# Side-chain requirements of a minibinder against a Paracoccus acyl-CoA thioesterase

The target was an acyl-CoA thioesterase from Paracoccus, a type of enzyme that hydrolyses acyl-CoA to a free acid and coenzyme A. The site comprised several β-strands and neighbouring loops, a surface that mixes hydrophobic side chains with serines and arginines.

Target sequence: MPDRSAYPVFQTIPTRWRDNDQYGHIYNATYLELFDEAMTLTLSGQGFLAPDAPLLVVVENGCRYLVELSWPATLRIGVAVTHLGRSSARFDMAMFDGSAPSPAALAHFVTVTLDRDTRRPVPIPDGQRAFLETLR

The starting design was a minibinder of 91 residues that met this site through its first helix.

Starting sequence: SSGLSEEELEKIRDEIYDAMVIALVMSKSNEEFLEKIEKAFEKAKEKYKDKGLNFEVEVSDDGKLRLKSDDGLEFEAYVDEDGKRHVRASN

Every structure and binding effect described here was predicted by computation, not measured. Each trial mutated the running best and was compared with it.

## The middle of the first helix

The first trial, D18→S, replaced a binder aspartate that lay against target G85 and R86 and hydrogen-bonded to the backbone of R86, S87 and S88 and to the S88 side chain. The result was a large predicted loss, and no reliable bound structure emerged. Serine was probably too short to span this loop, and it lacked the charge that suits backbone amides.

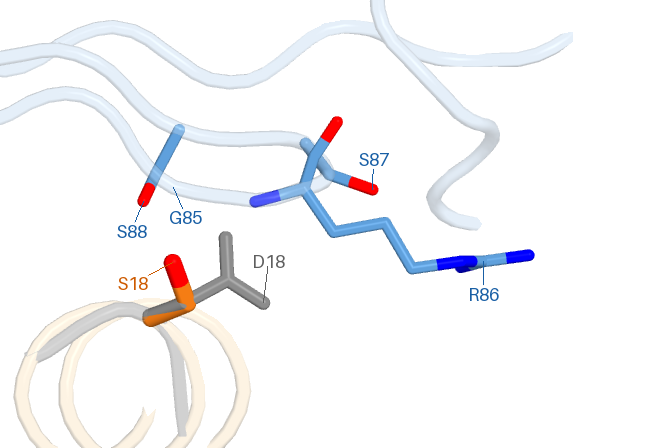
D18→S overlaid on the earlier pose, with the old side chain gray, the new one orange and target G85, R86, S87 and S88 blue. Only one of the repeated predictions is pictured each time, with dashes for its possible hydrogen bonds; the text counts only contacts that most of the models share.

Y17→F + V21→E altered two binder residues, the tyrosine resting on target H83 and the valine on target S88 and V110. Predicted affinity decreased sharply. The binder could not be placed with confidence. Burying a carboxylate against target V110 was a plausible cause, although this trial did not separate the mutations.

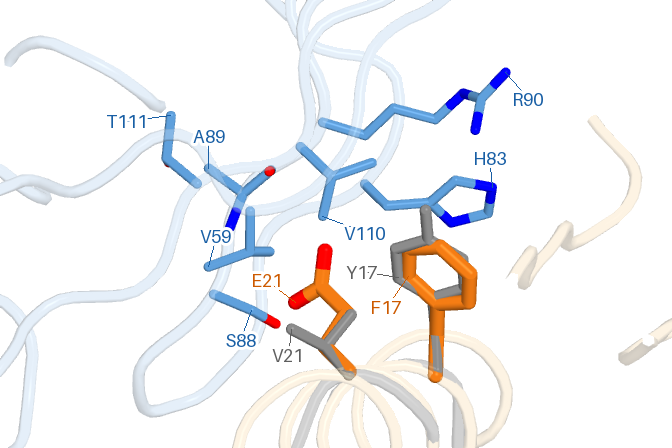
Y17→F + V21→E overlaid on the earlier pose, near target H83, S88, R90 and V110.

Y17→Q exchanged the ring lying on target H83 for a flexible amide. This variant was a far poorer predicted binder. Its position on the target was uncertain, but glutamine may have offered too little flat, nonpolar surface.

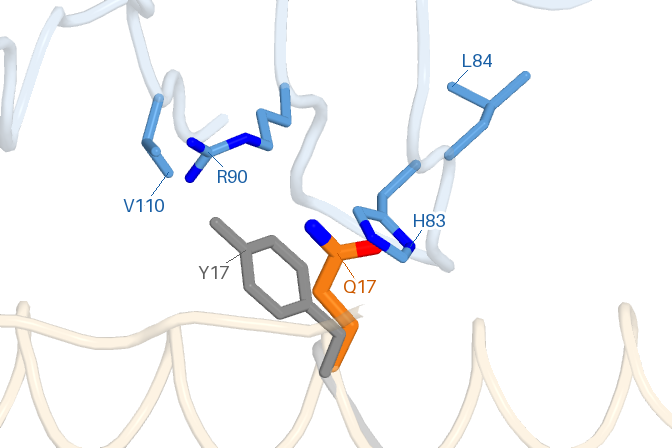
Y17→Q overlaid on the earlier pose, beside target H83, L84, R90 and V110.

## Around target H83, L84 and R136

In D14→E + K84→M, binder D14 had hydrogen-bonded to target H83, touched L84 and formed a salt bridge with R136, whereas binder K84 had no lasting target contact. The pair was expected to hurt greatly. E14 kept the salt bridge but hydrogen-bonded to the target L84 backbone instead of H83, and binder E10 lost contact with target R136. The longer acid may have disturbed the local fit, though the second mutation could have contributed.

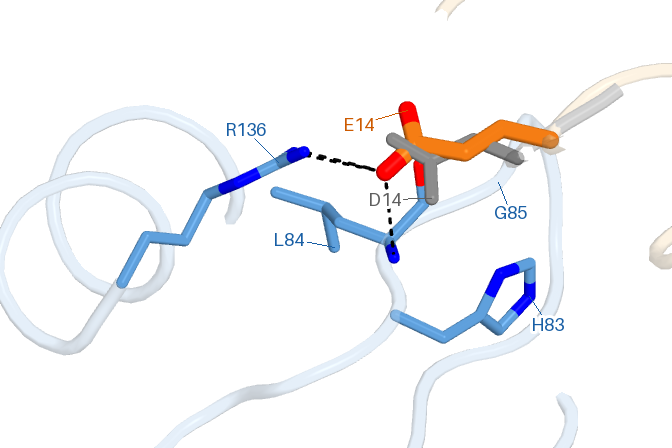
D14→E with target H83, L84, G85 and R136.

D14→W put an indole in place of the same aspartate beside target H83, L84 and R136. A large predicted loss followed, with no dependable model of the complex. Tryptophan cannot form the salt bridge and was probably too bulky.

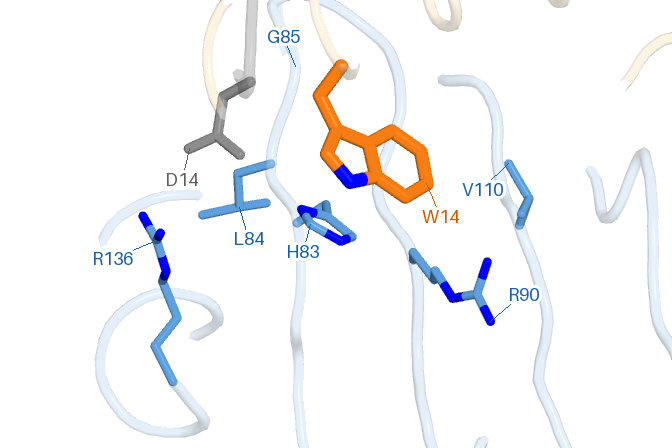
D14→W among target H83, L84, R90 and R136.

D14→E + M26→D again lengthened that aspartate and also replaced a binder methionine lying against target R120 and P121. Predicted affinity decreased. E14 still touched target H83 and L84 and paired with R136, but the H83 hydrogen bond disappeared, as did binder E10's packing against R136. Binder D26 formed a salt bridge with target R120, which may have offset part of the glutamate's cost.

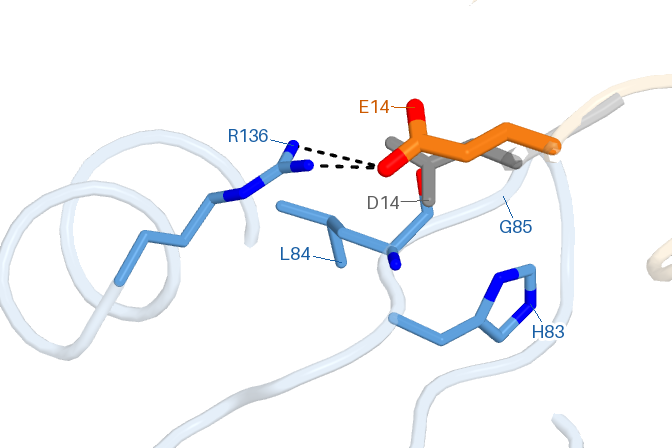
D14→E beside target H83, L84, G85 and R136.

## Beside target P121 and V59

I22→V shortened a binder side chain that rested on target P121. Predicted affinity was essentially unchanged, and the mutation was not kept. Valine still reached the proline, suggesting that the extra carbon added little.

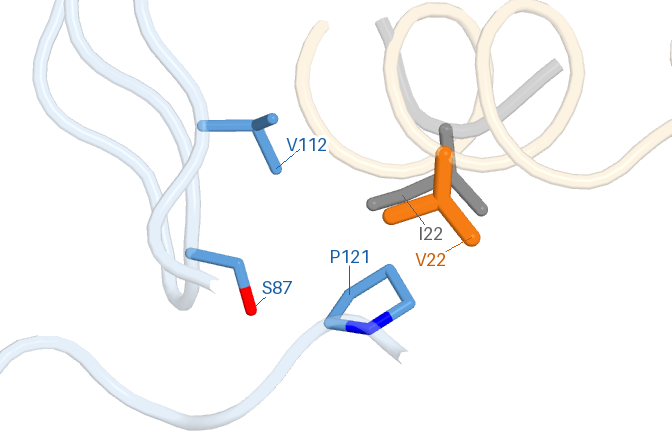
I22→V near target S87, V112 and P121.

L24→M changed a binder leucine that only grazed target V59. It gave a predicted gain and became the running best. Methionine brushed both target V59 and E60; its flexibility may have eased the fit, but such light contacts did not clearly explain the gain.

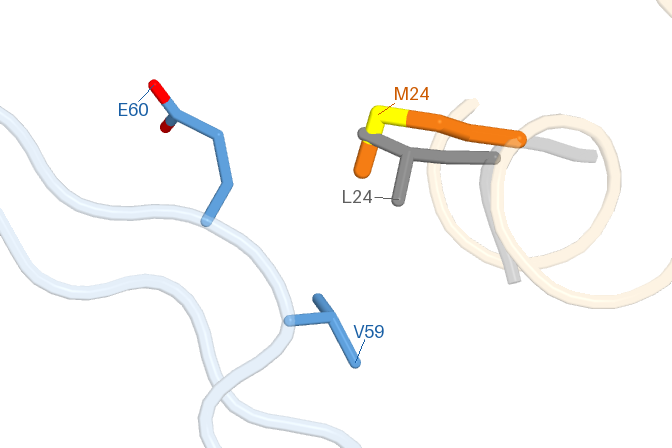
L24→M with target V59 and E60.

## The target segment from H83 to S88

With M24 in place, D18→N substituted an amide for the binder carboxylate held by target residues G85 to S88. Predicted affinity fell steeply, and the binding orientation was unresolved. Asparagine is nearly the size of aspartate, so this result, together with serine's, pointed to a need for a charged group accepting several hydrogen bonds.

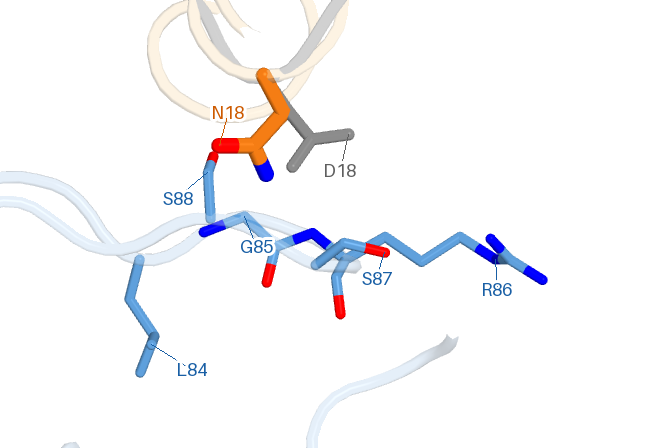
D18→N overlaid on the earlier pose, along target L84 to S88.

D14→E was then tried alone. In the running best, binder D14 packed against target H83 and L84, hydrogen-bonded to H83 and the L84 backbone, and paired with R136. The predicted loss was large. Glutamate retained all these contacts except the H83 hydrogen bond; binder E10 again stopped packing against target R136, while binder M24 settled onto target V59. Since charge was conserved, side-chain length appeared decisive.

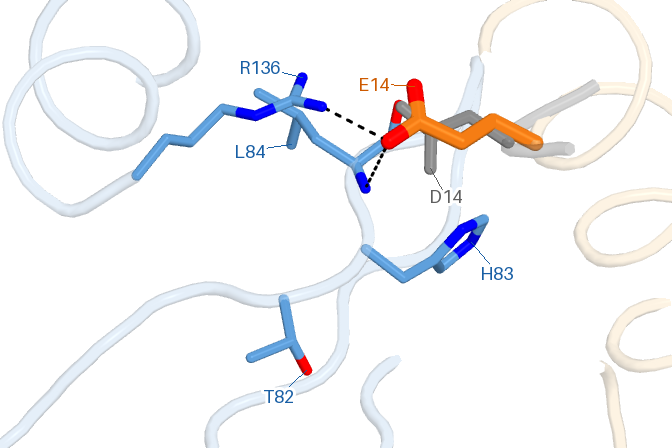
D14→E with target T82, H83, L84 and R136.

## Target V59 and the neighbouring loops

V25→Y + L65→P replaced a binder valine touching target V59 and a leucine in the binder's second strand with no persistent target contact. The variant was a better predicted binder, and both mutations were carried forward. Y25 reached target V59, L114 and P121 and hydrogen-bonded to the R119 backbone, while P65 formed no lasting contact. Binder Y17 and M24 gained packing against target R90 and V59, respectively, and binder H86 gained a hydrogen bond to target E60. The tyrosine's reach was the likelier explanation, but neither mutation was tested alone.

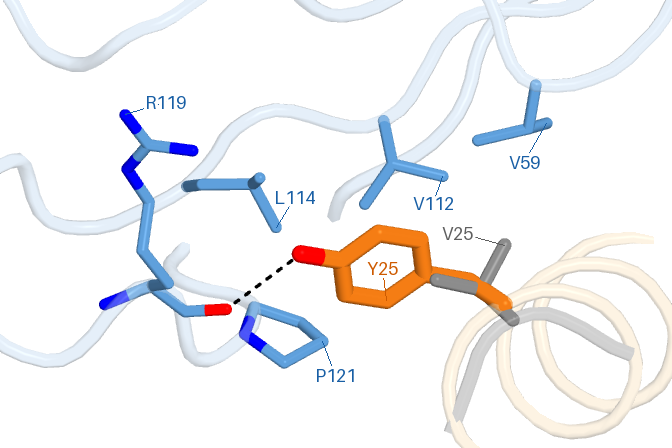
V25→Y among target V59, V112, L114, R119 and P121.

D18→N was repeated on this background, where the aspartate still engaged target G85 to S88. Once more it was expected to hurt severely, and no trustworthy complex was obtained. The added contacts elsewhere apparently could not replace the carboxylate.

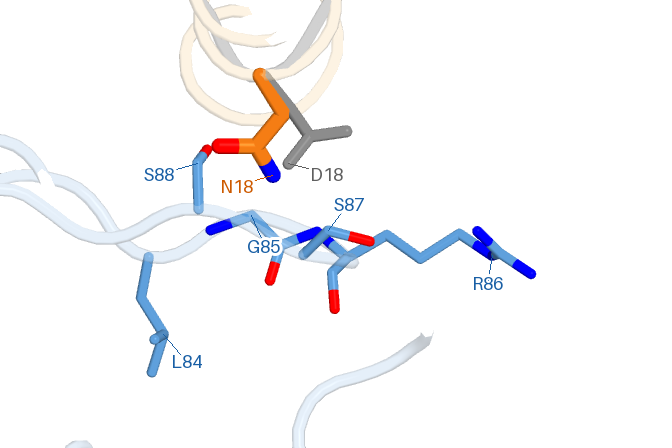
D18→N overlaid on the earlier pose, beside target G85, R86, S87 and S88.

V21→L + Y25→R changed the binder valine on target S88 and V110 and the tyrosine spanning target V59, L114, R119 and P121. The outcome was a large predicted loss, with the binder's placement left uncertain. Leucine may have crowded a small space, or arginine may have suited a hydrophobic patch bordered by arginines poorly; the two effects could not be separated.

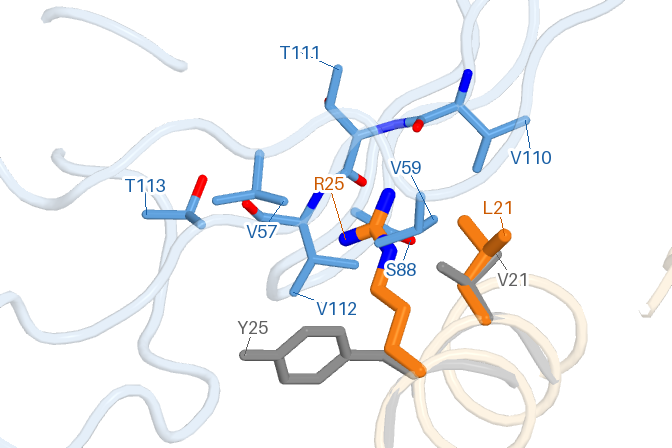
V21→L + Y25→R overlaid on the earlier pose, near target V59, S88, V110 and V112.

## The edges of the interface

A89→T enlarged a residue in the binder's fourth strand that lightly touched target H83. The prediction was about the same, and alanine was retained. Threonine made no sustained contact, and binder R13 no longer packed against H83, suggesting that these contacts mattered little here.

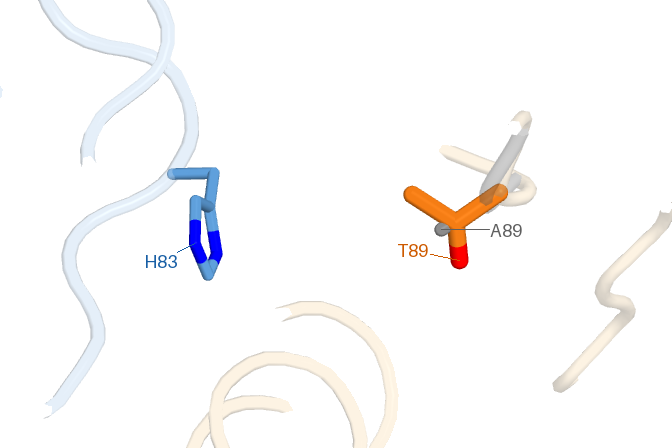
A89→T beside target H83.

M26→I introduced branching where the binder methionine lay on target P121. Predicted affinity held steady, and the running best kept methionine. Isoleucine covered the same proline, so either hydrophobic shape seemed adequate.

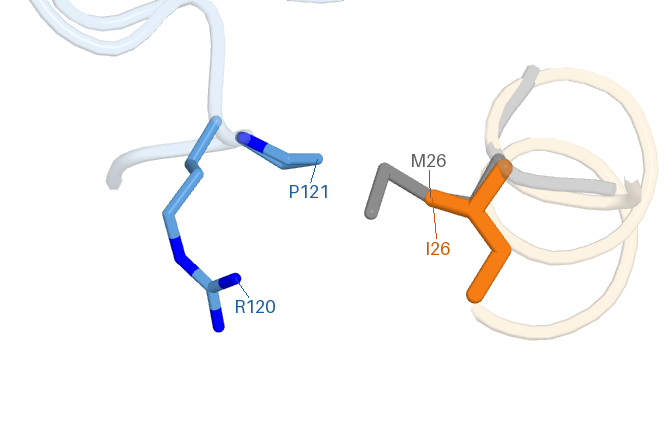
M26→I with target R120 and P121.

## Between target H83, R90 and V110

Y17→F, now alone, removed the hydroxyl from a binder tyrosine that lay against target H83 and R90 and hydrogen-bonded to R90. Predicted affinity increased, and the mutation was kept. Phenylalanine gave up the hydrogen bond but added contact with target V110, and binder D14 regained packing against H83. A wholly nonpolar ring probably seated better. This also cast suspicion on V21→E in the second trial, although the background differed.

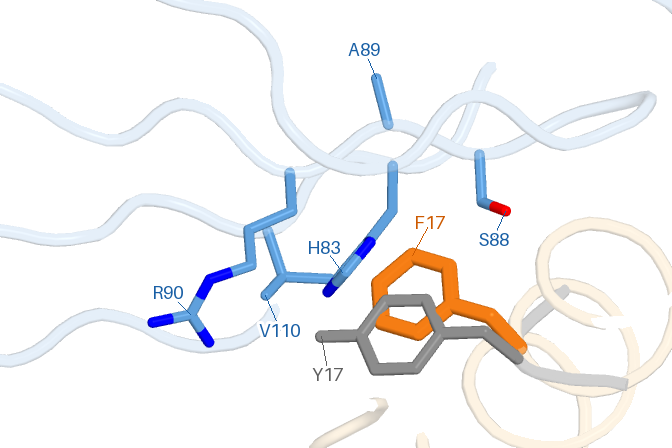
Y17→F among target H83, R90 and V110.

F17→L replaced that ring on target H83, R90 and V110 with a smaller aliphatic group. The variant was a much poorer predicted binder and had no well-defined bound position. Taken with glutamine, leucine suggested that this position needed an aromatic ring, with hydrophobicity alone insufficient.

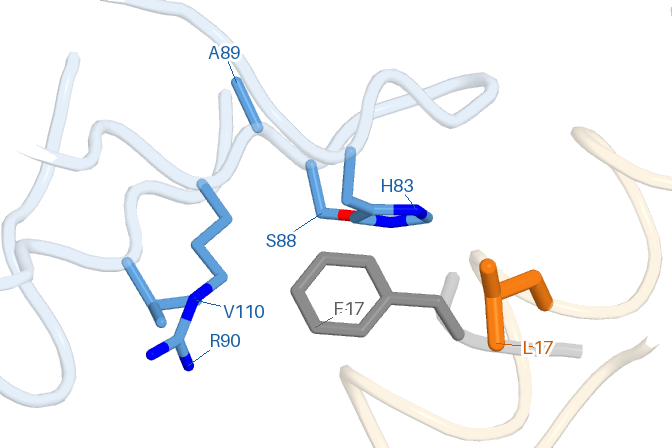
F17→L near target H83, R90 and V110.

## The interface as a whole

The best design overall carried Y17→F + L24→M + V25→Y + L65→P. It was a far better predicted binder than the start, and its interface was modelled with confidence.

Final sequence: SSGLSEEELEKIRDEIFDAMVIAMYMSKSNEEFLEKIEKAFEKAKEKYKDKGLNFEVEVSDDGKPRLKSDDGLEFEAYVDEDGKRHVRASN

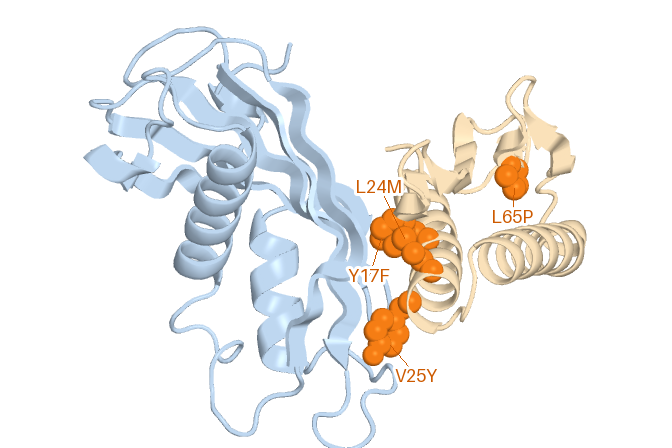
The final complex, with the target pale blue, the binder pale orange and side chains that differ from the start as orange spheres.

The predictions favored a helix anchored by two aspartates: binder D18 against the target backbone from R86 to S88, and binder D14 beside target H83, L84 and R136. Between them, they preferred phenylalanine at binder position 17, covering target H83, R90 and V110. Further along, they favored methionine at 24 beside target V59 and E60 and, on the evidence of paired mutations only, a small hydrophobic valine at 21 and a tyrosine at 25 reaching target L114 and P121. Binder positions 22 and 26 tolerated the conservative hydrophobic exchanges tried.

The changes to avoid, by these predictions, were removing the charge at binder position 18, enlarging the side chain at 14 even by one carbon, and giving up the aromatic ring at 17. Less certainly, they argued against charge or extra bulk at 21 and arginine at 25.